# Side-chain swaps in a minibinder against a STAS/SEC14 domain-containing protein

The target was a bacterial STAS/SEC14 domain-containing protein.

Target sequence: MKFEDSKYSRHLAYKKETFSFGTVYVTEHFLLSEFNEGIHVDNNIAKELVSRFSNVISKGIKIGYIANRYNSYSFDPQLWVDFNKDYDAFVASAIVTYSNFSYLNASLEKKFFNKSLKRCKSVEEAIEWVLNLEEFKTGINQN

Starting binder sequence: NILRFSWNRPIKNIEDMVDYLVDYVEDKRKSGEYSKEEAEEAVELFIELFEEFIEEDVYDDDEKRQIRKAVKRARRLLRRVRQ

Structure prediction before any mutation:
């Protein structure tokens, strides 16, 4: 399901940020992406995301990332390497997949990611997991 | 490291993933962007990944058969790279 169809879109405060390549939802504890069918997520897209969210990333706060892959698109696995190195605000990431093949593909991407990465089968599973991380239970997501 | 690998389109299934791997590695070797060792490492990563998938209890018999076929194709590619 998409984020806006989930119970969490009614229970969490969020901002909806729209791009030519998709949507990113910004919450207190996580960013959640829903990118368009058939795009290629590359370094140029990553730079645009960093630019739009630089105040969140640069605040030194801990935040989760959720990729809700409701649509099929390509993702450059090299971005996970850069994500770990250059975008260190993200303490944990989840990938939501909707088929056994997509789950398999996410396992490949996990080989590129050296922090906590969870493969999930629903957006609600992913959100619940992120919100139950120890980093967030104490309300430490501050400037 | 092997992390110079990328998808430039959606991958539809396991057969398509192996088709892409074969073409990608051969193109990068032909262009000189991959050394022999880098090509070996890329193919070995995929073989290891596919073998791990066979051991997971989430795939049906048809999916496992496709994964085993993918391993055979990747091993043939590895032999070509090593020659």

All structures and effects on binding were computed predictions, not measurements.

## The binder's N-terminal loop and second helix

The first variant swapped R to V at position 9 and L to F at position 49 of the binder, and it ranked far lower than the starting design, which remained the template. In the second helix, L49 had rested against the target's S107, L108 and K111, while R9 in the N-terminal loop had only grazed the target's H40 and S74. The variant could not be placed reliably, so crowding by the larger ring was only a possible explanation.

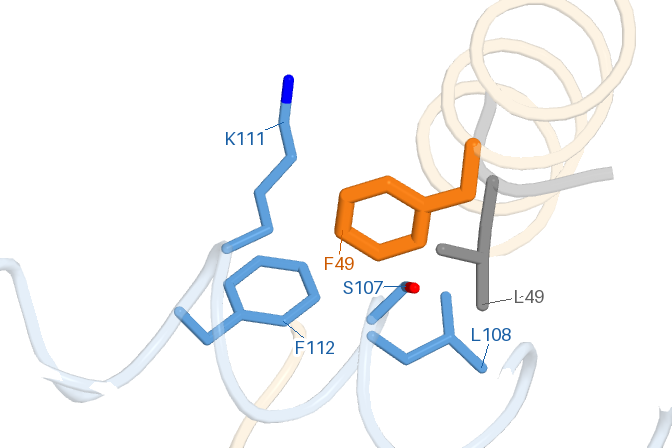
L to F at position 49, with the old side chain in gray, the new one in orange, and target residues S107, L108, K111 and F112 in blue. Each close-up shows one of several predicted models, with close polar atoms joined by dashes; some don't hold up in repeat predictions, and the text doesn't count them.

Swapping R to E at position 9 and N to D at position 13 was predicted to be severely damaging. Both loop residues had been peripheral, with N13 just reaching the target's F101. The swaps made the loop more negative, but no dependable complex emerged to show whether that was the cause.

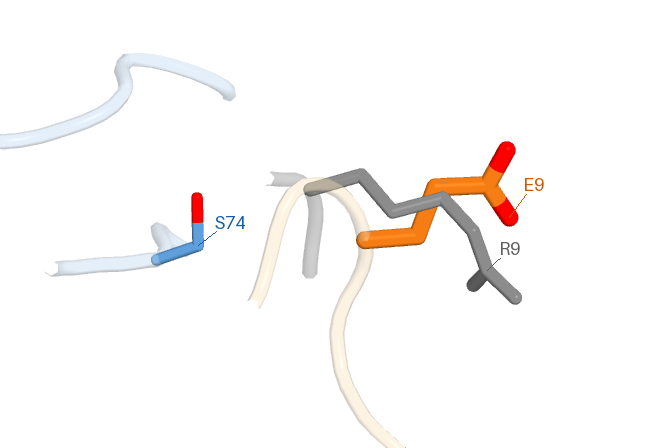
R to E at position 9, beside the target's S74.

With L to P at position 3 and E to D at position 48, the modelled interface improved. P3 made less contact with the target's F112 than leucine had, and D48 lightly touched the target's K111, where glutamate had lacked a regular partner. Meanwhile, the binder's R4, F5 and L49 gained contacts with the target's Q78, F112 and L104, respectively. Proline restricts the backbone and may have positioned its loop neighbours better, although neither swap was tested alone. Both were carried forward in the new template.

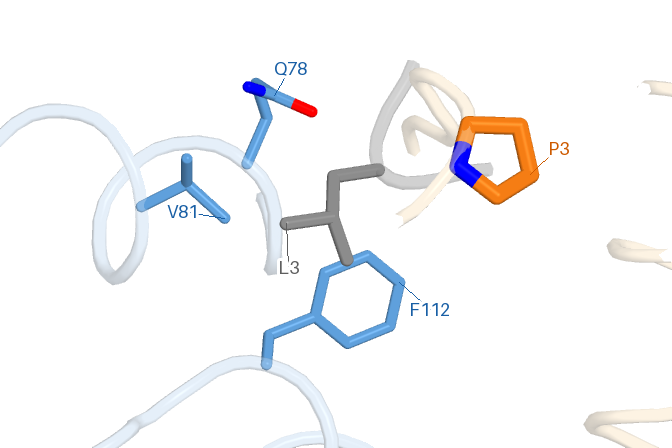
L to P at position 3, with the target's Q78, V81 and F112.

## Around the target's F112 and D76

The next variant combined I to M at position 2 with L to D at position 45, and it scored below the template. I2 had leaned on the target's F112, and L45 in the second helix had covered the target's L108, K111 and F112. Neither replacement held a lasting contact, and the binder's F46 also left the target's L108. A short, charged aspartate was probably a poor match for this largely nonpolar patch, despite the nearby lysine.

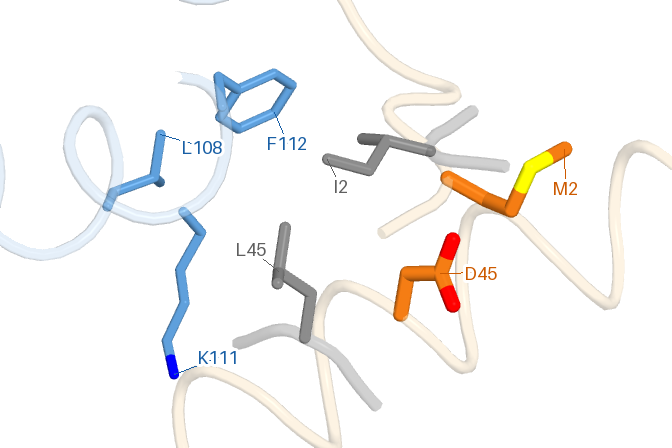
I to M at position 2 and L to D at position 45, with the target's L108, K111 and F112.

Changing S to A at position 6 and L to F at position 45 made the modelled interaction much weaker. Alanine lacked the hydroxyl of S6, and the hydrogen bond to the target's D76 disappeared. F45 still met the target's K111 and F112 but no longer L108, and the binder's F5 came off that same F112. The missing bond, the bulkier ring or both could have been responsible.

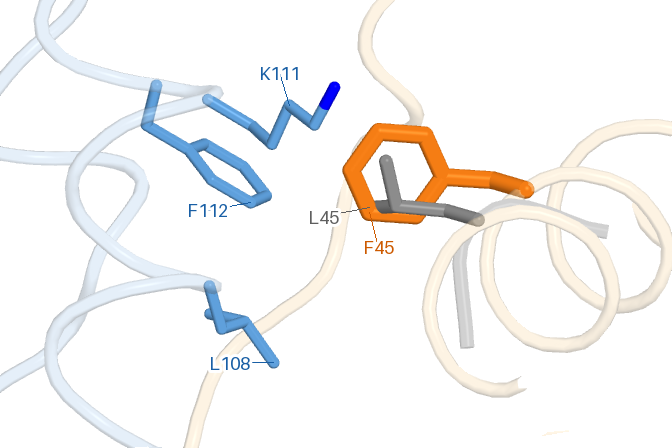
L to F at position 45, with the target's L108, K111 and F112.

A variant carrying F to W at position 5 and S to T at position 6 ranked lower. Tryptophan kept the contact with the target's F112, whereas threonine lay against the target's D76 without the hydrogen bond that serine had made. Threonine also has a hydroxyl, so its extra methyl group may have hindered the geometry needed for bonding.

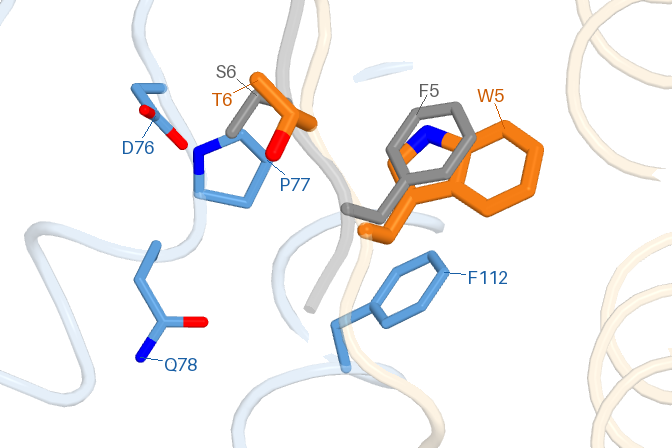
F to W at position 5 and S to T at position 6, with the target's D76, P77, Q78 and F112.

## Beside the target's Y103 and L104

Swapping A to L at position 42 and F to A at position 53, both in the second helix, was predicted to be highly advantageous. Position 42 had no consistent target contact before or after. F53 had lain against the target's Y103 and L104, while A53 only skimmed L104. The binder's V58 now met the target's Y103 and formed a backbone hydrogen bond to its N100, and the binder's F5 gained the target's P77.

Removing the ring may have let the loop bearing V58 settle closer, though L42 could also have helped from within the binder. This variant became the template.

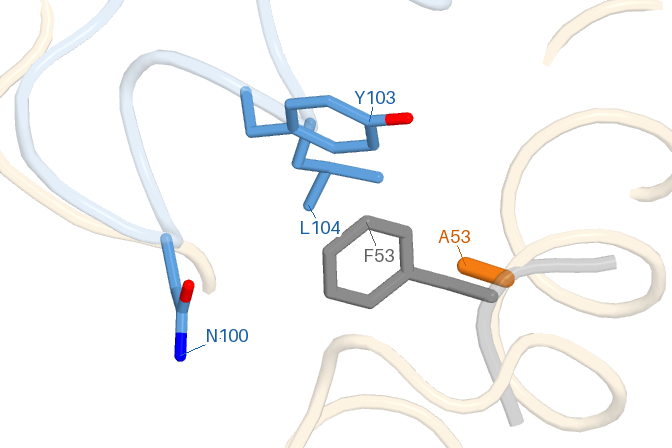
F to A at position 53, with the target's N100, Y103 and L104.

## Along the binder's N-terminal loop

The pair I to R at position 2 and K to R at position 12 was predicted to be tolerated, ranking about level with the template, which was kept. R2 gave up isoleucine's contact with the target's F112 and only brushed its K111. Position 12 stayed at the fringe of the target's F101. A hydrophobic side chain at position 2 therefore appeared dispensable.

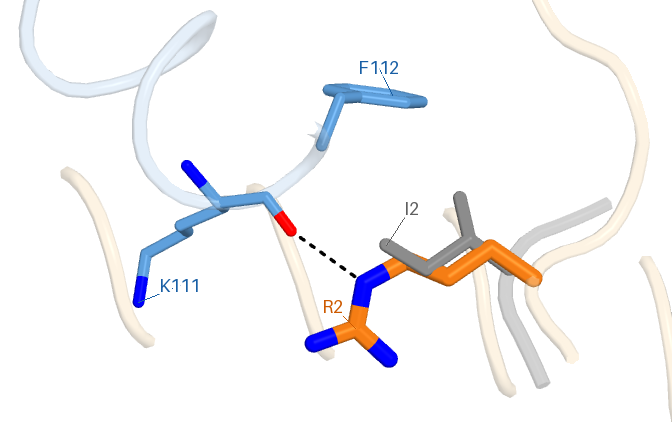
I to R at position 2, with the target's K111 and F112.

After swaps of I to L at position 2 and F to T at position 5, the modelled interface deteriorated sharply. F5 had nestled against the target's P77 and F112 while its backbone hydrogen-bonded to Q78. Threonine retained none of this, and position 2 moved from the target's F112 to Q78. The binder's S6 also lost its bond to the target's D76, suggesting that the phenyl ring had helped anchor the surrounding loop.

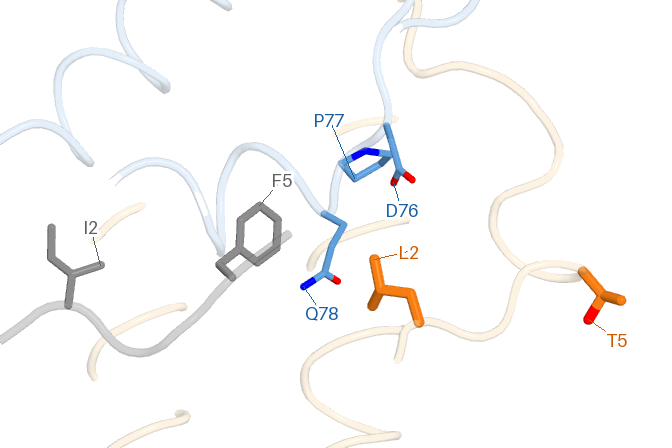
F to T at position 5 and I to L at position 2, with the old binder laid onto the new pose near the target's D76, P77 and Q78.

The variant with F to H at position 5 and W to H at position 7 scored far below the template. W7 had contacted the target's P77 and L108 and made a backbone hydrogen bond to its H40. Neither new histidine engaged the target consistently, the binder shifted, and its R4 lost a salt bridge to the target's D82. Smaller, more polar rings apparently could not replace this hydrophobic pair.

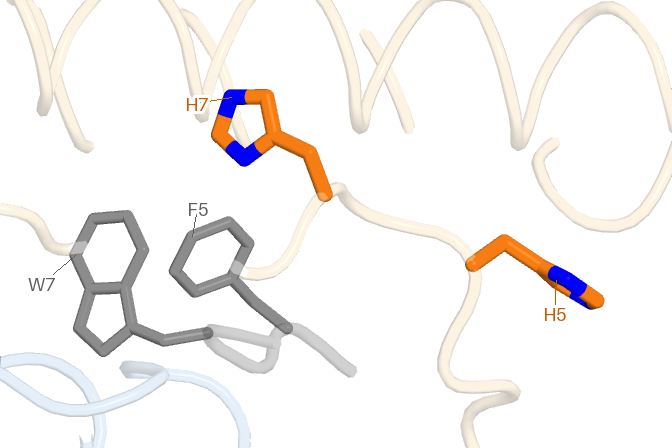
W to H at position 7 and F to H at position 5, with the old binder laid onto the new pose and no target residue near enough to draw.

## The target's helix around L108 and the neighbouring P77

Introducing L to D at position 49 and E to D at position 52 weakened the modelled interaction. L49 had spanned the target's L104, S107, L108 and K111, of which aspartate kept only S107. D52 lost the salt bridge that E52 had made with the target's K111. The likely costs were lost nonpolar coverage at position 49 and insufficient reach at position 52, where the charge was unchanged.

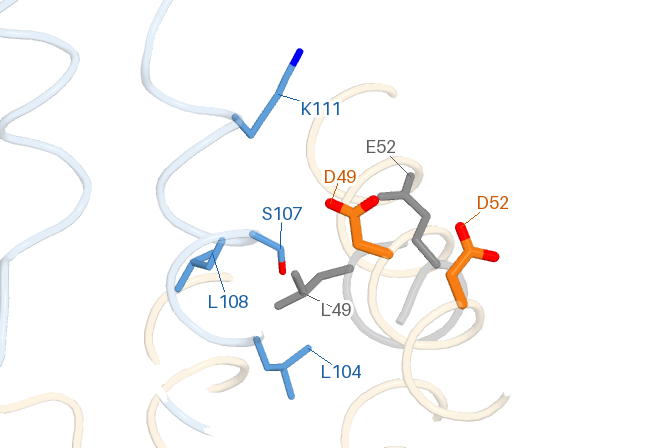
L to D at position 49 and E to D at position 52, with the target's L104, S107, L108 and K111.

Swapping I to P at position 2 and W to M at position 7 left the ranking essentially unchanged, and the template stayed. Proline maintained the contact with the target's F112. Methionine no longer reached the target's L108 but preserved the contact with P77 and the backbone hydrogen bond to H40. A backbone bond needs no particular side chain, which may explain why a flexible hydrophobic residue sufficed.

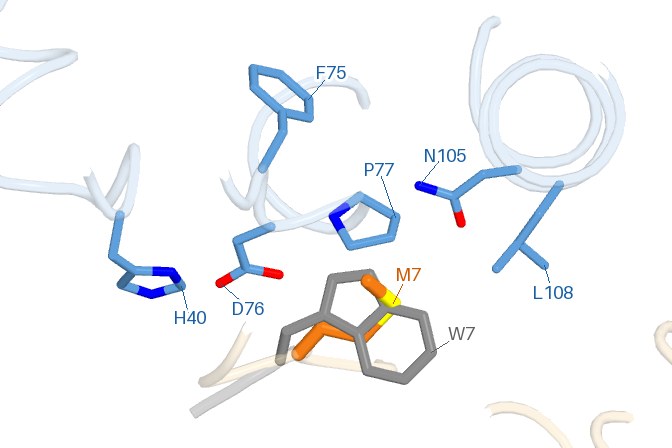
W to M at position 7, with target residues including H40, P77, N105 and L108.

Combining F to L at position 5 with M to F at position 17 was predicted to be damaging. Leucine still touched the target's P77 and F112, but the backbone hydrogen bond to Q78 was gone. In the first helix, F17 kept methionine's contacts with the target's F101 and N105 and added L108. Any benefit from that addition seemed too small to offset the changed loop.

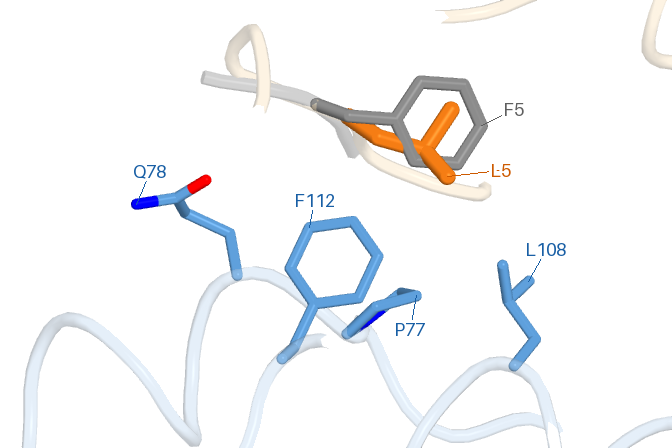
F to L at position 5, with the target's P77, Q78, L108 and F112.

When F to L at position 5 came with R to N at position 9 instead, the variant also ranked lower. L5 again lacked the bond to the target's Q78, position 9 remained marginal beside the target's S74, and the binder's R4 lost its salt bridge to the target's D82. Seeing this decline with different partner swaps suggested that leucine seated the loop less well than phenylalanine.

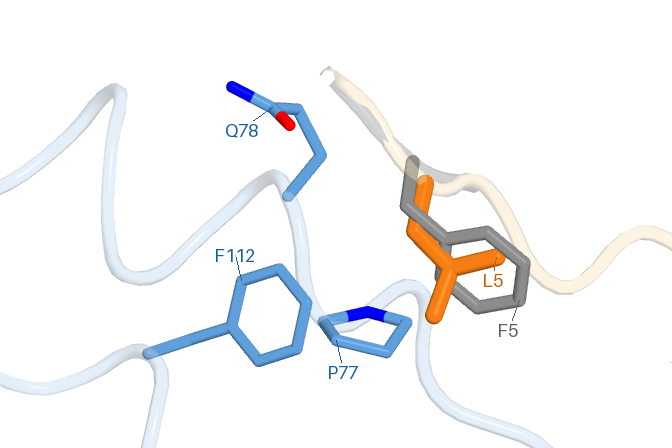
F to L at position 5, with the target's P77, Q78 and F112.

## Toward the target's N100 and F101

With I to D at position 11 and L to Y at position 49, the modelled interaction became much weaker. The loop residue I11 had pressed against the target's F101, whereas aspartate made only glancing contact with that ring and the target's S72 and Y73. Y49 hydrogen-bonded to the backbone of the target's L104 but left K111, and the binder's V58 lost its bond to the target's N100. Charge beside an aromatic surface and extra bulk against the helix were both plausible penalties.

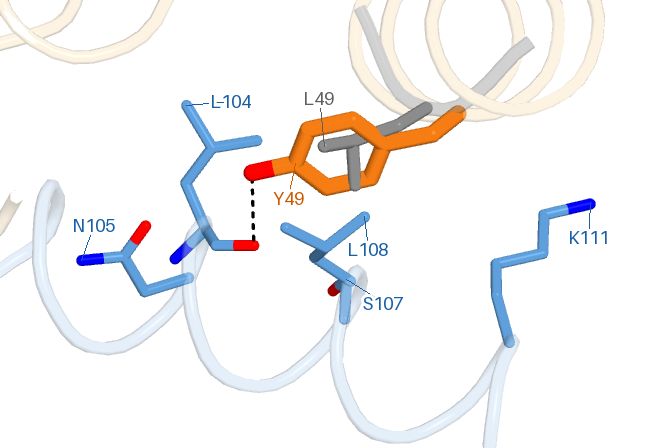
L to Y at position 49, with the target's L104, N105, S107, L108 and K111.

A variant bearing D to G at position 48 and Y to A at position 59 scored below the template. From the loop after the second helix, Y59 had covered the target's N100 and L104 and hydrogen-bonded to the latter's backbone. Alanine left only a faint contact with N100. Glycine gave up a slight contact with the target's K111 and may also have loosened the binder's helix.

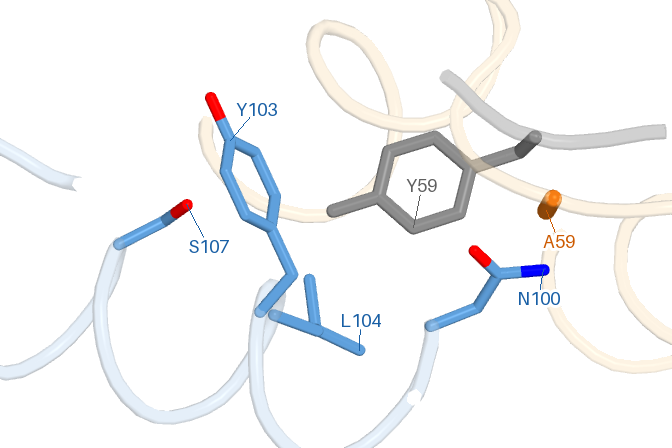
Y to A at position 59, with the target's N100, Y103, L104 and S107.

## From the target's D76 to D82

Swapping S to K at position 6 and I to D at position 11 was predicted to be strongly damaging. Lysine lay against the target's H40 instead of bonding to its D76, and D11 again scarcely reached the target's F101. The binder's F5 and W7 lost their backbone hydrogen bonds to the target's Q78 and H40. Although opposite in charge to the aspartate, lysine was perhaps too long to take over serine's role.

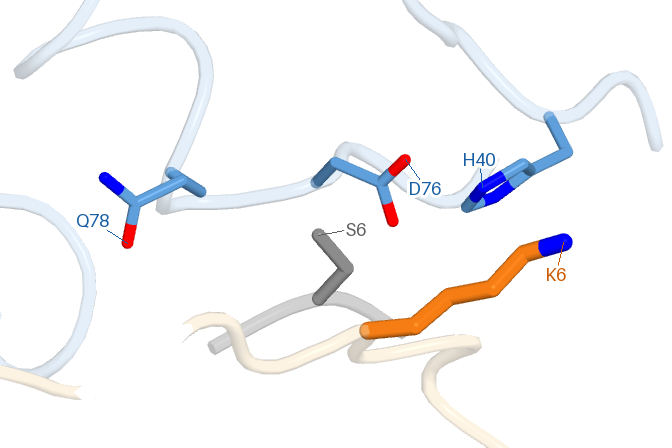
S to K at position 6, with the target's H40, D76 and Q78.

With F to E at position 5 and L to V at position 49, the modelled interface deteriorated greatly. Glutamate kept none of phenylalanine's contacts, and the shorter valine lost the target's L104 while retaining S107, L108 and K111. The binder changed position, and its R4 parted from the target's Q78 and D82. As with threonine and histidine, a polar residue at position 5 seemed unable to hold the loop in place.

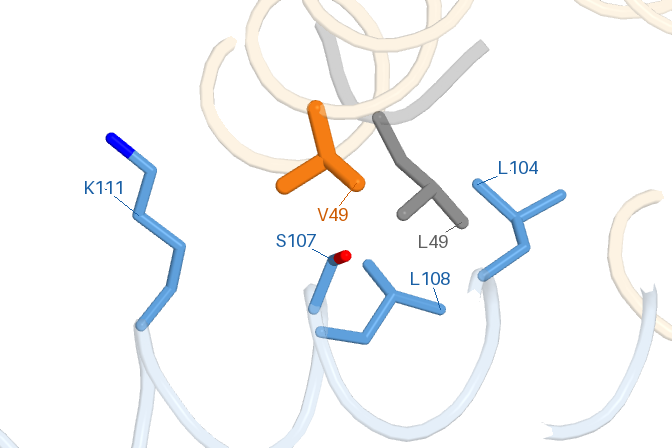
L to V at position 49, with the target's L104, S107, L108 and K111.

## The whole interface

The best design overall was the last template, combining L to P at position 3, A to L at position 42, E to D at position 48 and F to A at position 53. It ranked far higher than the start, and its interface was predicted with confidence.

Final binder sequence: NIPRFSWNRPIKNIEDMVDYLVDYVEDKRKSGEYSKEEAEELVELFIDLFEEAIEEDVYDDDEKRQIRKAVKRARRLLRRVRQ

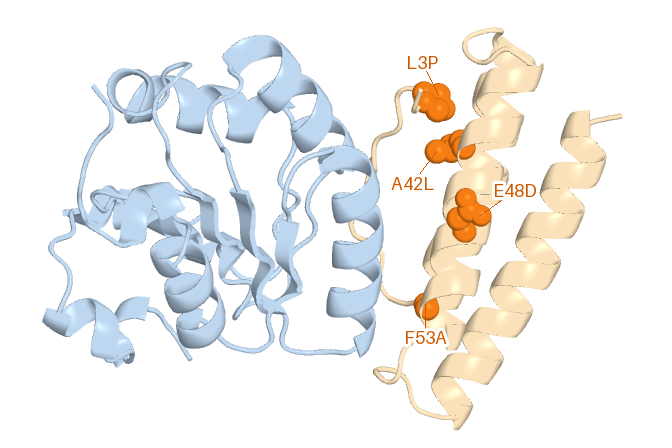
The final complex, with the target in pale blue, the binder in pale orange and side chains that differ from the start as orange spheres.

Because swaps came in pairs, preferences at single positions remained inferences. In the binder's N-terminal loop, the predictions favored phenylalanine at position 5 against the target's P77 and F112, serine at position 6 for the target's D76, and a sizeable hydrophobic residue, tryptophan or methionine, at position 7. The binder's R4 added a salt bridge to the target's D82, while position 2 appeared permissive.

Along the target's helix from N100 to F112, the predictions favored a nonpolar binder surface built from I11, I14, M17, L45, F46 and L49, with tyrosine at position 59 and probably a small residue at position 53. At its edges, the binder's E52, E56 and E63 paired with the target's K111, R119 and N100, respectively. The predictions disfavored variants with polar residues at position 5, aspartate at positions 11, 45 or 49, or aromatic rings in place of the leucines at 45 and 49. Every variant that replaced the binder's R9 also ranked lower, although its slight contacts did not explain why.